Biochemist: The site on this YdhG-like domain-containing protein mixes exposed aromatic rings with lysines and polar loops. How does a minibinder cover the greasy parts without stranding the polar groups?

The target: MVDKTTDRQAEPRLLSGGNPQIAKGEGDGPVQAYIAAMPGWKSEVGRRLDGLIMRTVPDAHKAVKWNSPLYGMKGDGWFLGIHCFNKYIKVAFFRGAGLKPVPSGESKTAETRYFHIHEEDEIDEAQFTEWVKQASLLPGEKM

The starting binder: QEEKKLSPEELKKKMKKVVDKVVDELLKNVDPKKAKKIKELLKEVLKELIEEGEIKSVEEVVLTLMGFFELGPENIKPFVDLQ

Here is the predicted structure of the unmutated complex.
Amino acid sequence: MVDKTTDRQAEPRLLSGGNPQIAKGEGDGPVQAYIAAMPGWKSEVGRRLDGLIMRTVPDAHKAVKWNSPLYGMKGDGWFLGIHCFNKYIKVAFFRGAGLKPVPSGESKTAETRYFHIHEEDEIDEAQFTEWVKQASLLPGEKM
Amino acid sequence: QEEKKLSPEELKKKMKKVVDKVVDELLKNVDPKKAKKIKELLKEVLKELIEEGEIKSVEEVVLTLMGFFELGPENIKPFVDLQ
């Protein structure tokens, strides 16, 4: 296959922070479109995170809403979201205050906590997987 | 003080106030329960983008929010005056 660099298909626009503009939609398709559009090193990290989430919670339902991939349990709302910033990927655990250990990224909301991934970070996949497992068992956030 | 004379810090403060105003306006007719949470999260994300230097103007604030709400050019008119 020649060239993904020529525009056989239009590439999604990037918003501030390099966050891909992907129309809202349910299922794997929109999420994969978002991941493919993540700039530079973030696309591979997005693939790793998606893989870890789905291996940990195979029944997770995923969507893109608010220009962000969301993961949740069917009928129970969302437990995790992803958003690109220029220097890092922001992972939101919408019930993060209930996780052990609590992710360190504070939010002004009562229950959301963030986990940031920078390019040079070595992702602790065991810790991430444990958070995902715990988060999937808490009541989700409707958005 | 005019916008082109604002210090970087003064401009950031102005942009954060615009975030508040635009988010409140875009969500004024949405289900209050849903609106409360997403309003707080959107404001937090936008203000972090501003603080990190990823958003550098009032126009960028408006465009970023239009993307989140999937709004087109015809929906921008109410916000044109913010610049």
């Amino acid at each position: 296959m020649v060239d993904k660099t020529t525009d056989r298909q239009a590439e999604p626009r990037l918003l501030s922070g390099g966050n891909p503009q992907i129309a809202k939609g349910e299922g794997d398709g929109p999420v994969q479109a978002y991941i493919a559009a993540m700039p530079g090193w973030k696309s591979e990290v997005g693939r790793r995170l998606d893989g870890l989430i789905m291996r940990t919670v195979p029944d997770a339902h995923k969507a893109v809403k608010w220009n962000s991939p969301l993961y949740g349990m069917k009928g129970d709302g969302w437990f995790l979201g992803i958003h690109c910033f220029n220097k890092y990927i922001k992972v939101a655990f919408f019930r993060g205050a209930g996780l052990k250990p609590v992710p360190s990224g504070e939010s002004k909301t009562a229950e959301t906590r963030y986990f940031h991934i920078h390019e040079e970070d070595e992702i602790d996949e065991a810790q991430f997987t444990e958070w995902v497992k715990q988060a999937s068992l808490l009541p989700g956030e409707k958005m | 003080q005019e916008e082109k004379k604002l210090s970087p810090e003064e401009l950031k403060k102005k942009m954060k106030k615009v975030v508040d105003k635009v988010v409140d306006e875009l969500l004024k007719n949405v289900d209050p329960k849903k609106a409360k949470k997403i309003k707080e999260l959107l404001k937090e994300v936008l203000k972090e983008l501003i603080e990190e230097g990823e958003i550098k103007s009032v126009e960028e604030v408006v465009l970023t929010l239009m993307g989140f709400f999937e709004l087109g050019p015809e929906n921008i008119k109410p916000f044109v005056d913010l610049q």

Structural biologist: It lays its second helix across the target's strands, with help from its third helix and nearby loops. These structures and binding outcomes are all predictions, with no measurements behind them. Each trial mutates the parent sequence, meaning the best binder so far.

Biochemist: Is binding lower or higher after Lys34 to Leu and Phe68 to Leu?

Structural biologist: Lower, by prediction, with no reliable pose. Lys34, in helix 2, touches target Met143 near the like-charged Lys65. Phe68, in helix 3, meets target Trp66, Asn67 and His83. Any relief from repulsion may be outweighed by lost contact.

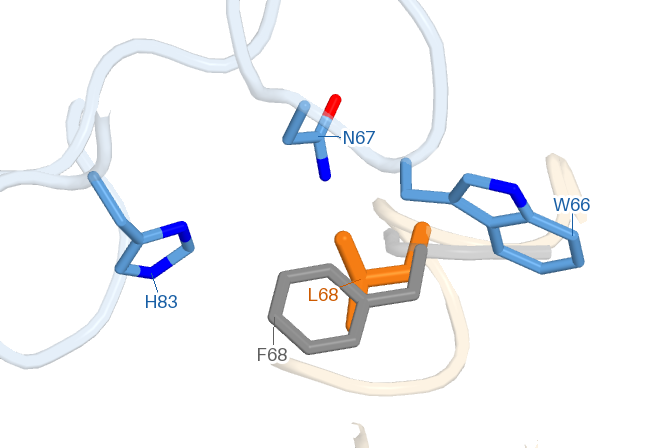
Phe68 to Leu on the parent's pose, with the old side chain gray, the new orange, and target Trp66, Asn67 and His83 blue. Dashes in these pictures mark polar contacts in a single prediction; a bond that most other predictions lack is treated as absent in the text.

Biochemist: Do Phe68 to Tyr and Phe69 to Leu make a better or worse binder?

Structural biologist: A worse one in the model, and its placement is uncertain. Both phenylalanines lean against target Trp66. Adding a hydroxyl to one and shrinking the other may spoil that fit.

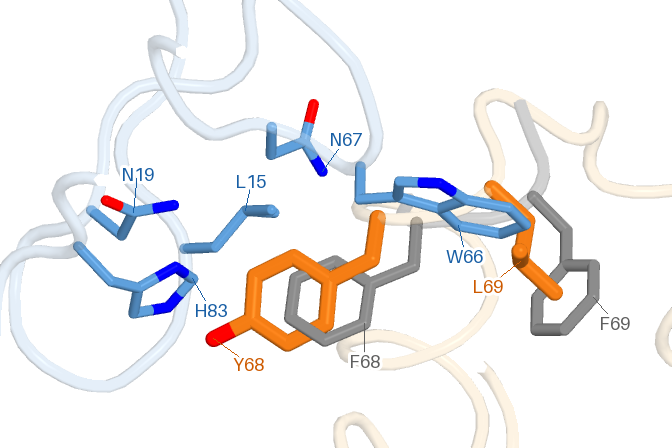
Phe68 to Tyr and Phe69 to Leu on the parent's pose, near target Trp66, Asn67 and His83.

Biochemist: What affinity change is expected from Glu48 to Lys and Glu70 to Ala?

Structural biologist: A large predicted decrease, without a trustworthy pose. Glu48, in helix 2, salt-bridges target Lys90 and hydrogen-bonds to Tyr88, so lysine probably brings repulsion. Loop residue Glu70 also gives up the carboxylate suited to its hydrogen bond with the target's Lys24 backbone.

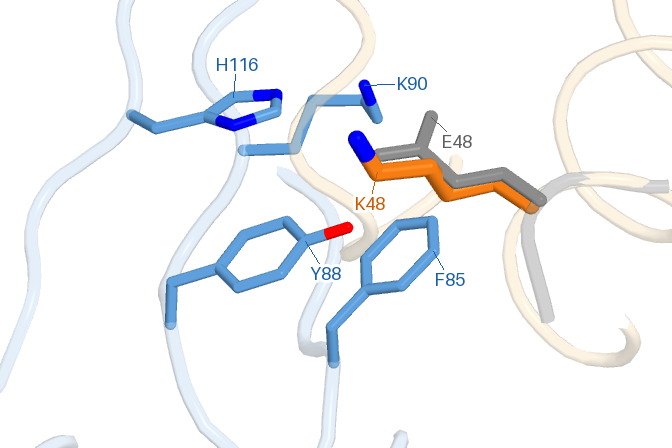
Glu48 to Lys on the parent's pose, beside target Phe85, Tyr88 and Lys90.

Biochemist: Are Glu52 to Met and Glu54 to Ser harmful or helpful?

Structural biologist: Harmful, the prediction says, leaving the docking unsettled. Glu52 only grazes target Tyr88, but Glu54, in the following loop, hydrogen-bonds to the target's Asn86 backbone. Serine may be too short to substitute.

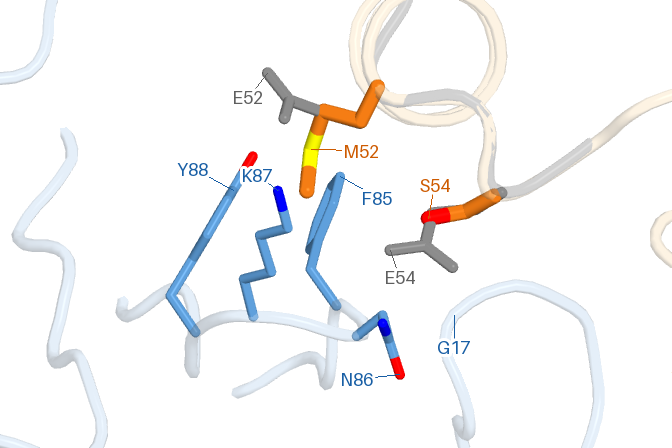
Glu52 to Met and Glu54 to Ser on the parent's pose, near target Asn86 and Tyr88.

Biochemist: Do Lys34 to Ile and Glu52 to Ala improve or worsen binding?

Structural biologist: They worsen predicted binding greatly, and no dependable pose emerges. The parent's modest contacts with target Met143 and Tyr88 don't explain so large a drop.

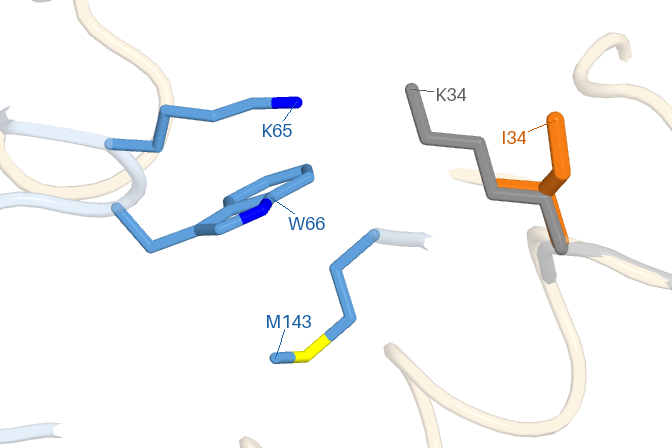
Lys34 to Ile on the parent's pose, beside target Lys65, Trp66 and Met143.

Biochemist: Is binding lower or higher with Val45 to Phe and Phe68 to Ser?

Structural biologist: Much lower, as modelled, with the arrangement unresolved. Val45, in helix 2, sits against target His83 and Phe85, where a ring may crowd. Serine at 68 offers little surface to cover target Trp66.

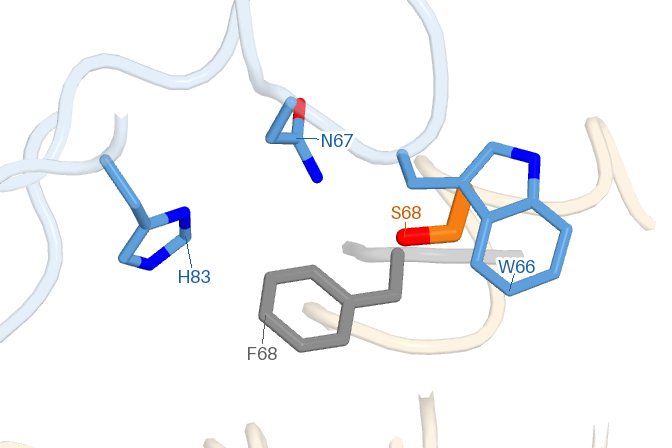
Phe68 to Ser, with target Trp66, Asn67 and His83.

Biochemist: Is the binder better or worse with Leu42 to Arg and Glu70 to Asp?

Structural biologist: Predicted to be worse, with a doubtful pose. Arginine puts charge where Leu42 makes a nonpolar contact with target Trp66, and the shorter aspartate may not reach the target's Lys24 backbone.

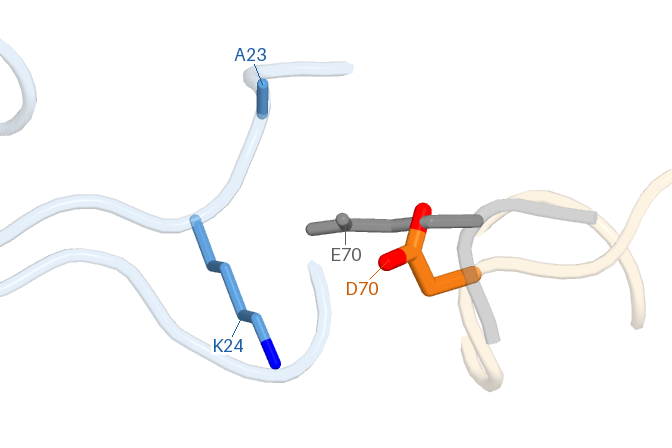
Glu70 to Asp on the parent's pose, beside target Ala23 and Lys24.

Biochemist: How should affinity change with Glu40 to Ser and Glu54 to Tyr?

Structural biologist: A decrease is expected, and the binder isn't reliably placed. Glu40 rests against target Thr109, which serine may miss. Tyrosine could fit poorly where Glu54 nestles against target Gly17 and Asn86.

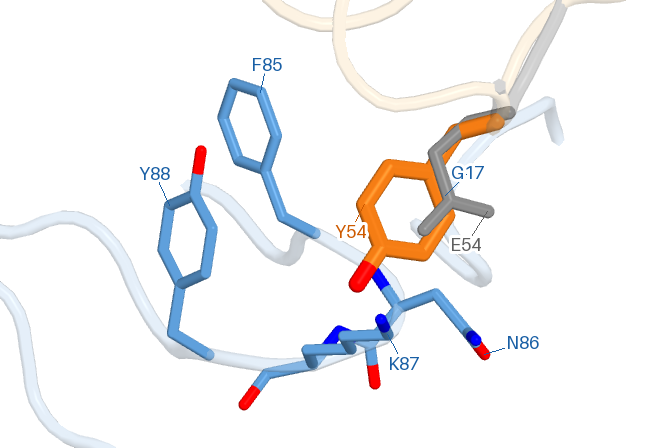
Glu54 to Tyr on the parent's pose, near target Gly17, Phe85 and Asn86.

Biochemist: Do Glu48 to Gln and Phe68 to Trp harm or help the complex?

Structural biologist: They harm the modelled complex, whose geometry becomes uncertain. Glutamine can hydrogen-bond but cannot form a salt bridge with target Lys90, and tryptophan may be too bulky beside target Trp66.

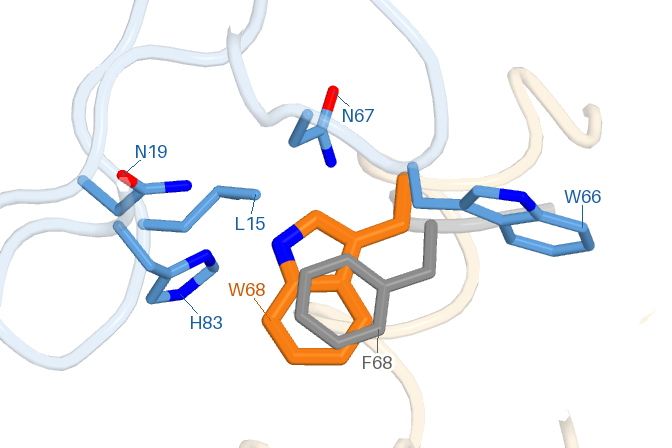
Phe68 to Trp on the parent's pose, near target Trp66, Asn67 and His83.

Biochemist: Do Leu49 to His and Glu60 to Gln improve or worsen binding?

Structural biologist: They improve predicted binding greatly, and both enter the parent sequence. Leu49, in helix 2, touches only target Phe85. Histidine keeps that contact, reaches target Ser16 and hydrogen-bonds to target His83. Position 60 loses a faint contact with Ser16, and binder Gly67 loses its backbone hydrogen bond to target Asn67. A polar ring plausibly suits this mixed patch, though the mutations aren't tested separately.

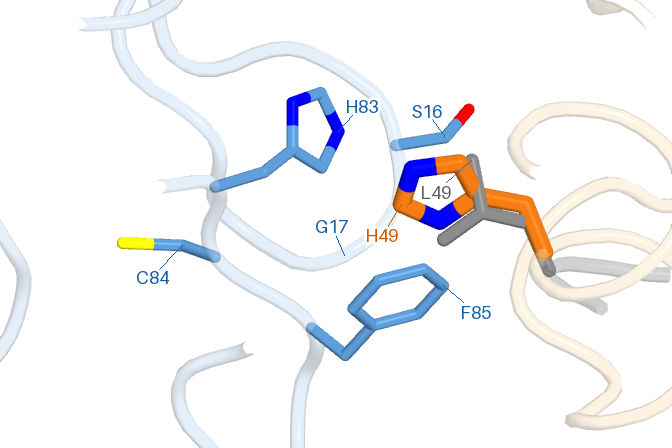
Leu49 to His, with target Ser16, His83 and Phe85.

Biochemist: Is binding lower or higher after Glu54 to Gln and Pro73 to Asp?

Structural biologist: Lower, according to the prediction. Gln54 keeps the hydrogen bond to target Asn86 and adds a backbone one to Ser16, but leaves Phe85. Position 73, in helix 4, stays clear of the target. The lost charge or an effect on the fold might matter, but the contacts don't settle it.

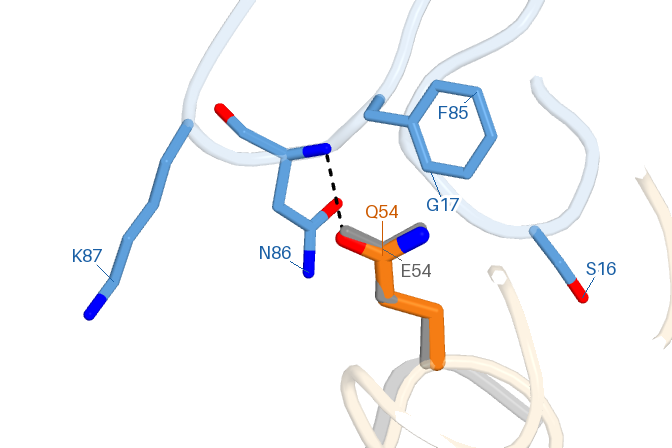
Glu54 to Gln, with target Ser16, Phe85 and Asn86.

Biochemist: Do His49 to Leu and Glu54 to Asn give a better or worse binder?

Structural biologist: A far worse one, computationally. The binder shifts, neither new residue holds the target, and binder Leu41 leaves target Thr109. The hydrogen bonds to target His83 and Asn86 may have been holding this end in register.

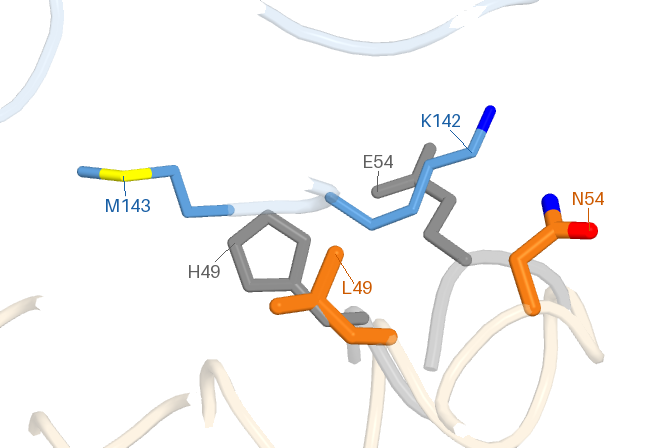
His49 to Leu and Glu54 to Asn, with the parent laid onto the new pose and target Lys142 and Met143 drawn.

Biochemist: What is the expected affinity change for Ile38 to Leu with Leu42 to Gln?

Structural biologist: A steep predicted decrease, with no convincing pose. These residues, a helical turn apart, both cover target Trp66, and Ile38 also meets Met143. Altered branching and a polar amide probably loosen this hydrophobic cluster.

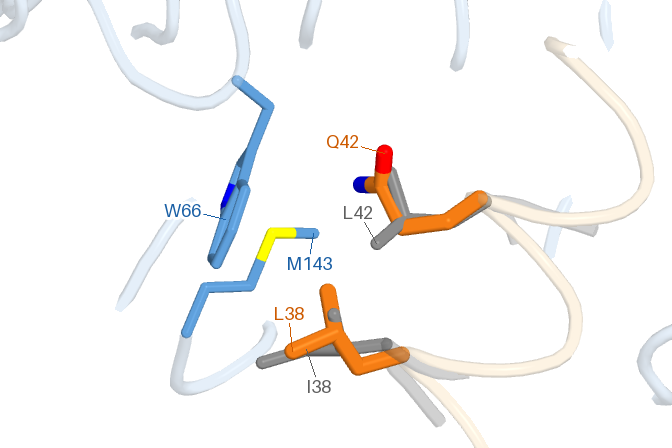
Ile38 to Leu and Leu42 to Gln, with target Trp66 and Met143.

Biochemist: Are Glu48 to Ala and Glu54 to Gln harmful or helpful?

Structural biologist: Very harmful in the prediction, which cannot place the binder securely. Gln54 has already appeared in a milder setback, suggesting an added cost from Ala48, which can bond to neither target Tyr88 nor Lys90.

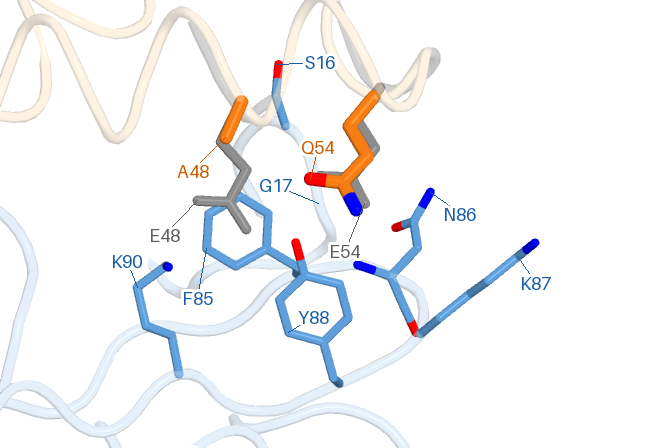
Glu48 to Ala and Glu54 to Gln on the parent's pose, near target Asn86, Tyr88 and Lys90.

Biochemist: Do Glu44 to Lys and Glu54 to Tyr improve or worsen binding?

Structural biologist: They sharply worsen computed binding and leave the pose in doubt. Glu44, in helix 2, hydrogen-bonds to target Ser107, Tyr114 and the Lys108 backbone. Lysine cannot accept such bonds, which probably compounds the loss of Glu54.

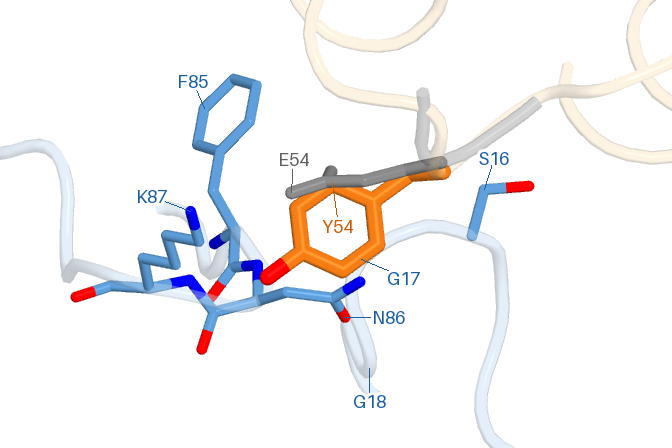
Glu54 to Tyr on the parent's pose, near target Gly17, Phe85 and Asn86.

Biochemist: Is binding lower or higher after His49 to Leu and Glu70 to Lys?

Structural biologist: Far lower, by prediction. Leu49 still touches target Ser16 and Phe85 but cannot hydrogen-bond to His83. Lys70 keeps target Ala23 and loses Lys24, perhaps through repulsion. Binder Glu54 gains a hydrogen bond to target Asn86 but leaves Phe85, while binder Leu41 leaves target Thr109 and Thr112.

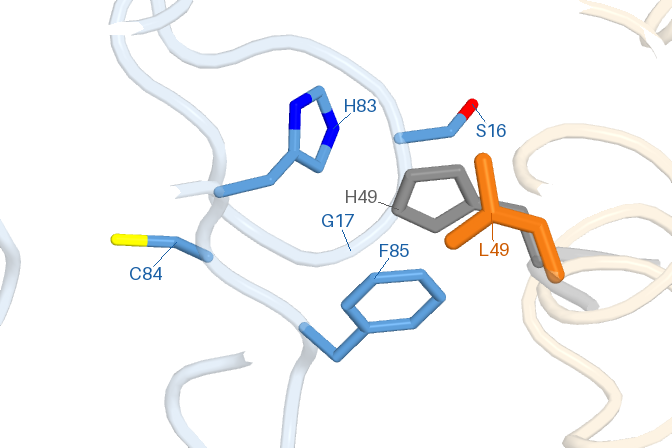
His49 to Leu, with target Ser16, His83 and Phe85.

Biochemist: Do Ile38 to Tyr and Ile55 to Thr make a better or worse binder?

Structural biologist: A much worse one, as modelled. Tyr38 hydrogen-bonds to the backbone of target Lys142 and Met143 but abandons Trp66. In the binder's loop, Thr55 loses target Ser16 and Glu54 loses Gly17. The new bonds apparently don't repay the lost packing.

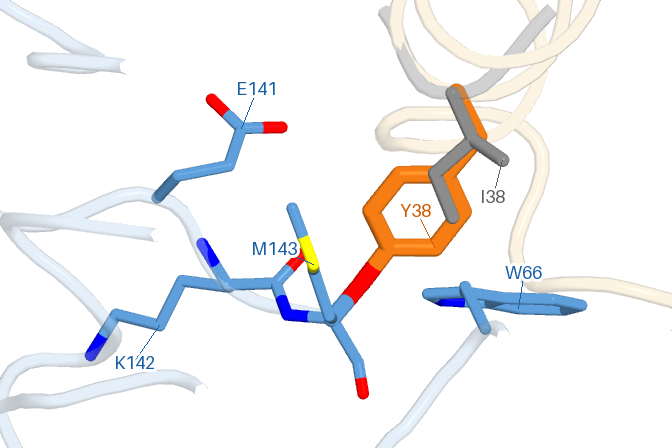
Ile38 to Tyr, with target Trp66, Lys142 and Met143.

Biochemist: What affinity change is expected from Leu41 to Tyr and Phe68 to Met?

Structural biologist: A predicted increase, so both join the parent sequence. Tyr41, in helix 2, keeps leucine's contact with target Phe94, trades Thr109 and Thr112 for Met143, and hydrogen-bonds to target Ser68. Binder Met68 retains target Trp66 and Asn67 but releases His83. Binder Lys37 no longer sits near the like-charged target Arg95, while binder Thr64 loses its hydrogen bond to target Ser16. Flexible methionine may make room for tyrosine, but neither earns the credit alone.

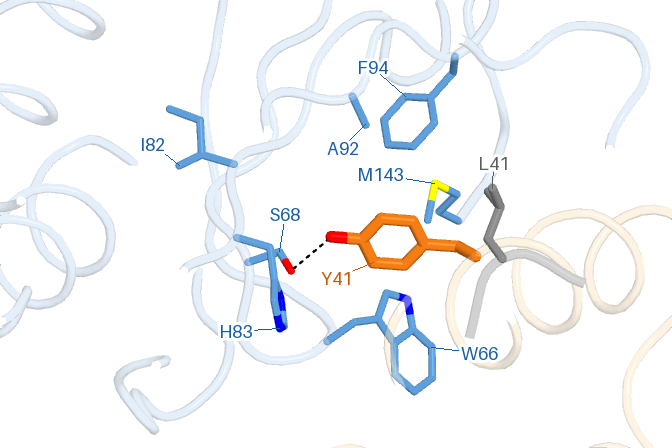
Leu41 to Tyr, with target Ser68, Phe94 and Met143.

Biochemist: Are Lys36 to Gln and Glu52 to Lys harmful or helpful?

Structural biologist: Strongly harmful, the model says. Position 36 has no lasting target contact either way, and Lys52 actually gains contact with target Tyr88. The contacts don't explain the drop, though added positive charge may be unwelcome at this lysine-rich site.

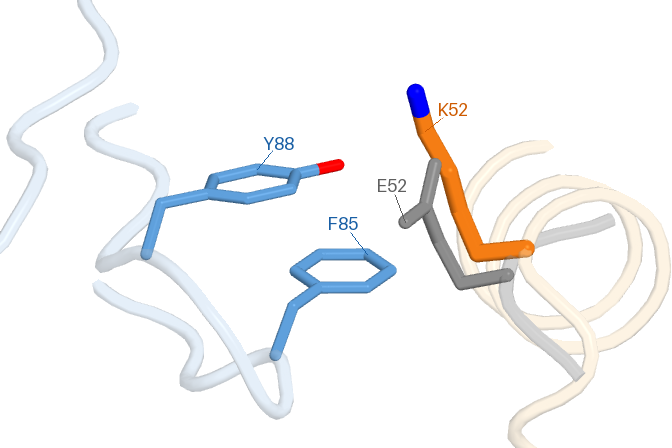
Glu52 to Lys, with target Phe85 and Tyr88.

Biochemist: Which design comes out best, and what does this target want?

Structural biologist: The best carries Leu41 to Tyr, Leu49 to His, Glu60 to Gln and Phe68 to Met. It is predicted to bind far better than the start, with a confidently modelled interface.

Its sequence: QEEKKLSPEELKKKMKKVVDKVVDELLKNVDPKKAKKIKEYLKEVLKEHIEEGEIKSVEQVVLTLMGMFELGPENIKPFVDLQ

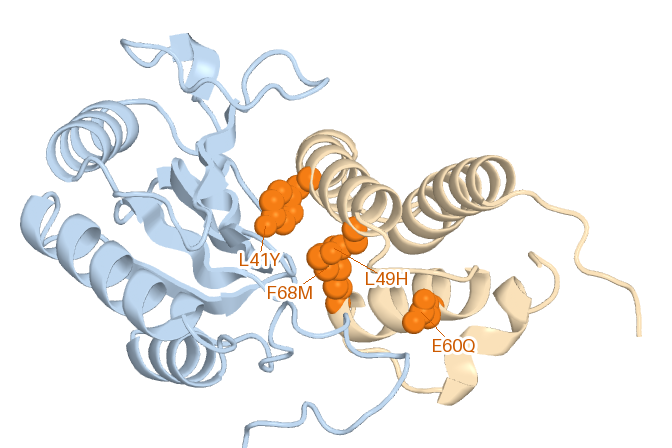
The final complex, with the target pale blue, the binder pale orange and the changed side chains as orange spheres.

Structural biologist: The predictions favor nonpolar side chains around target Trp66, supplied by binder Ile38, Leu42, Met68 and Phe69, with a compact Val45 against target His83. They favor rings that can also hydrogen-bond: binder Tyr41 reaching target Ser68, and binder His49 reaching target His83. Around these, they favor glutamates at binder position 44 for target Ser107 and Tyr114, 48 for Tyr88 and Lys90, 54 for the Asn86 backbone, and 70 for the Lys24 backbone.

Since the mutations come in pairs, individual roles remain inferences. Still, the predictions argue against reversing, neutralizing or shortening those glutamates, putting charged or polar groups against target Trp66, and trading its hydrophobic cover for hydrogen bonds at the rim.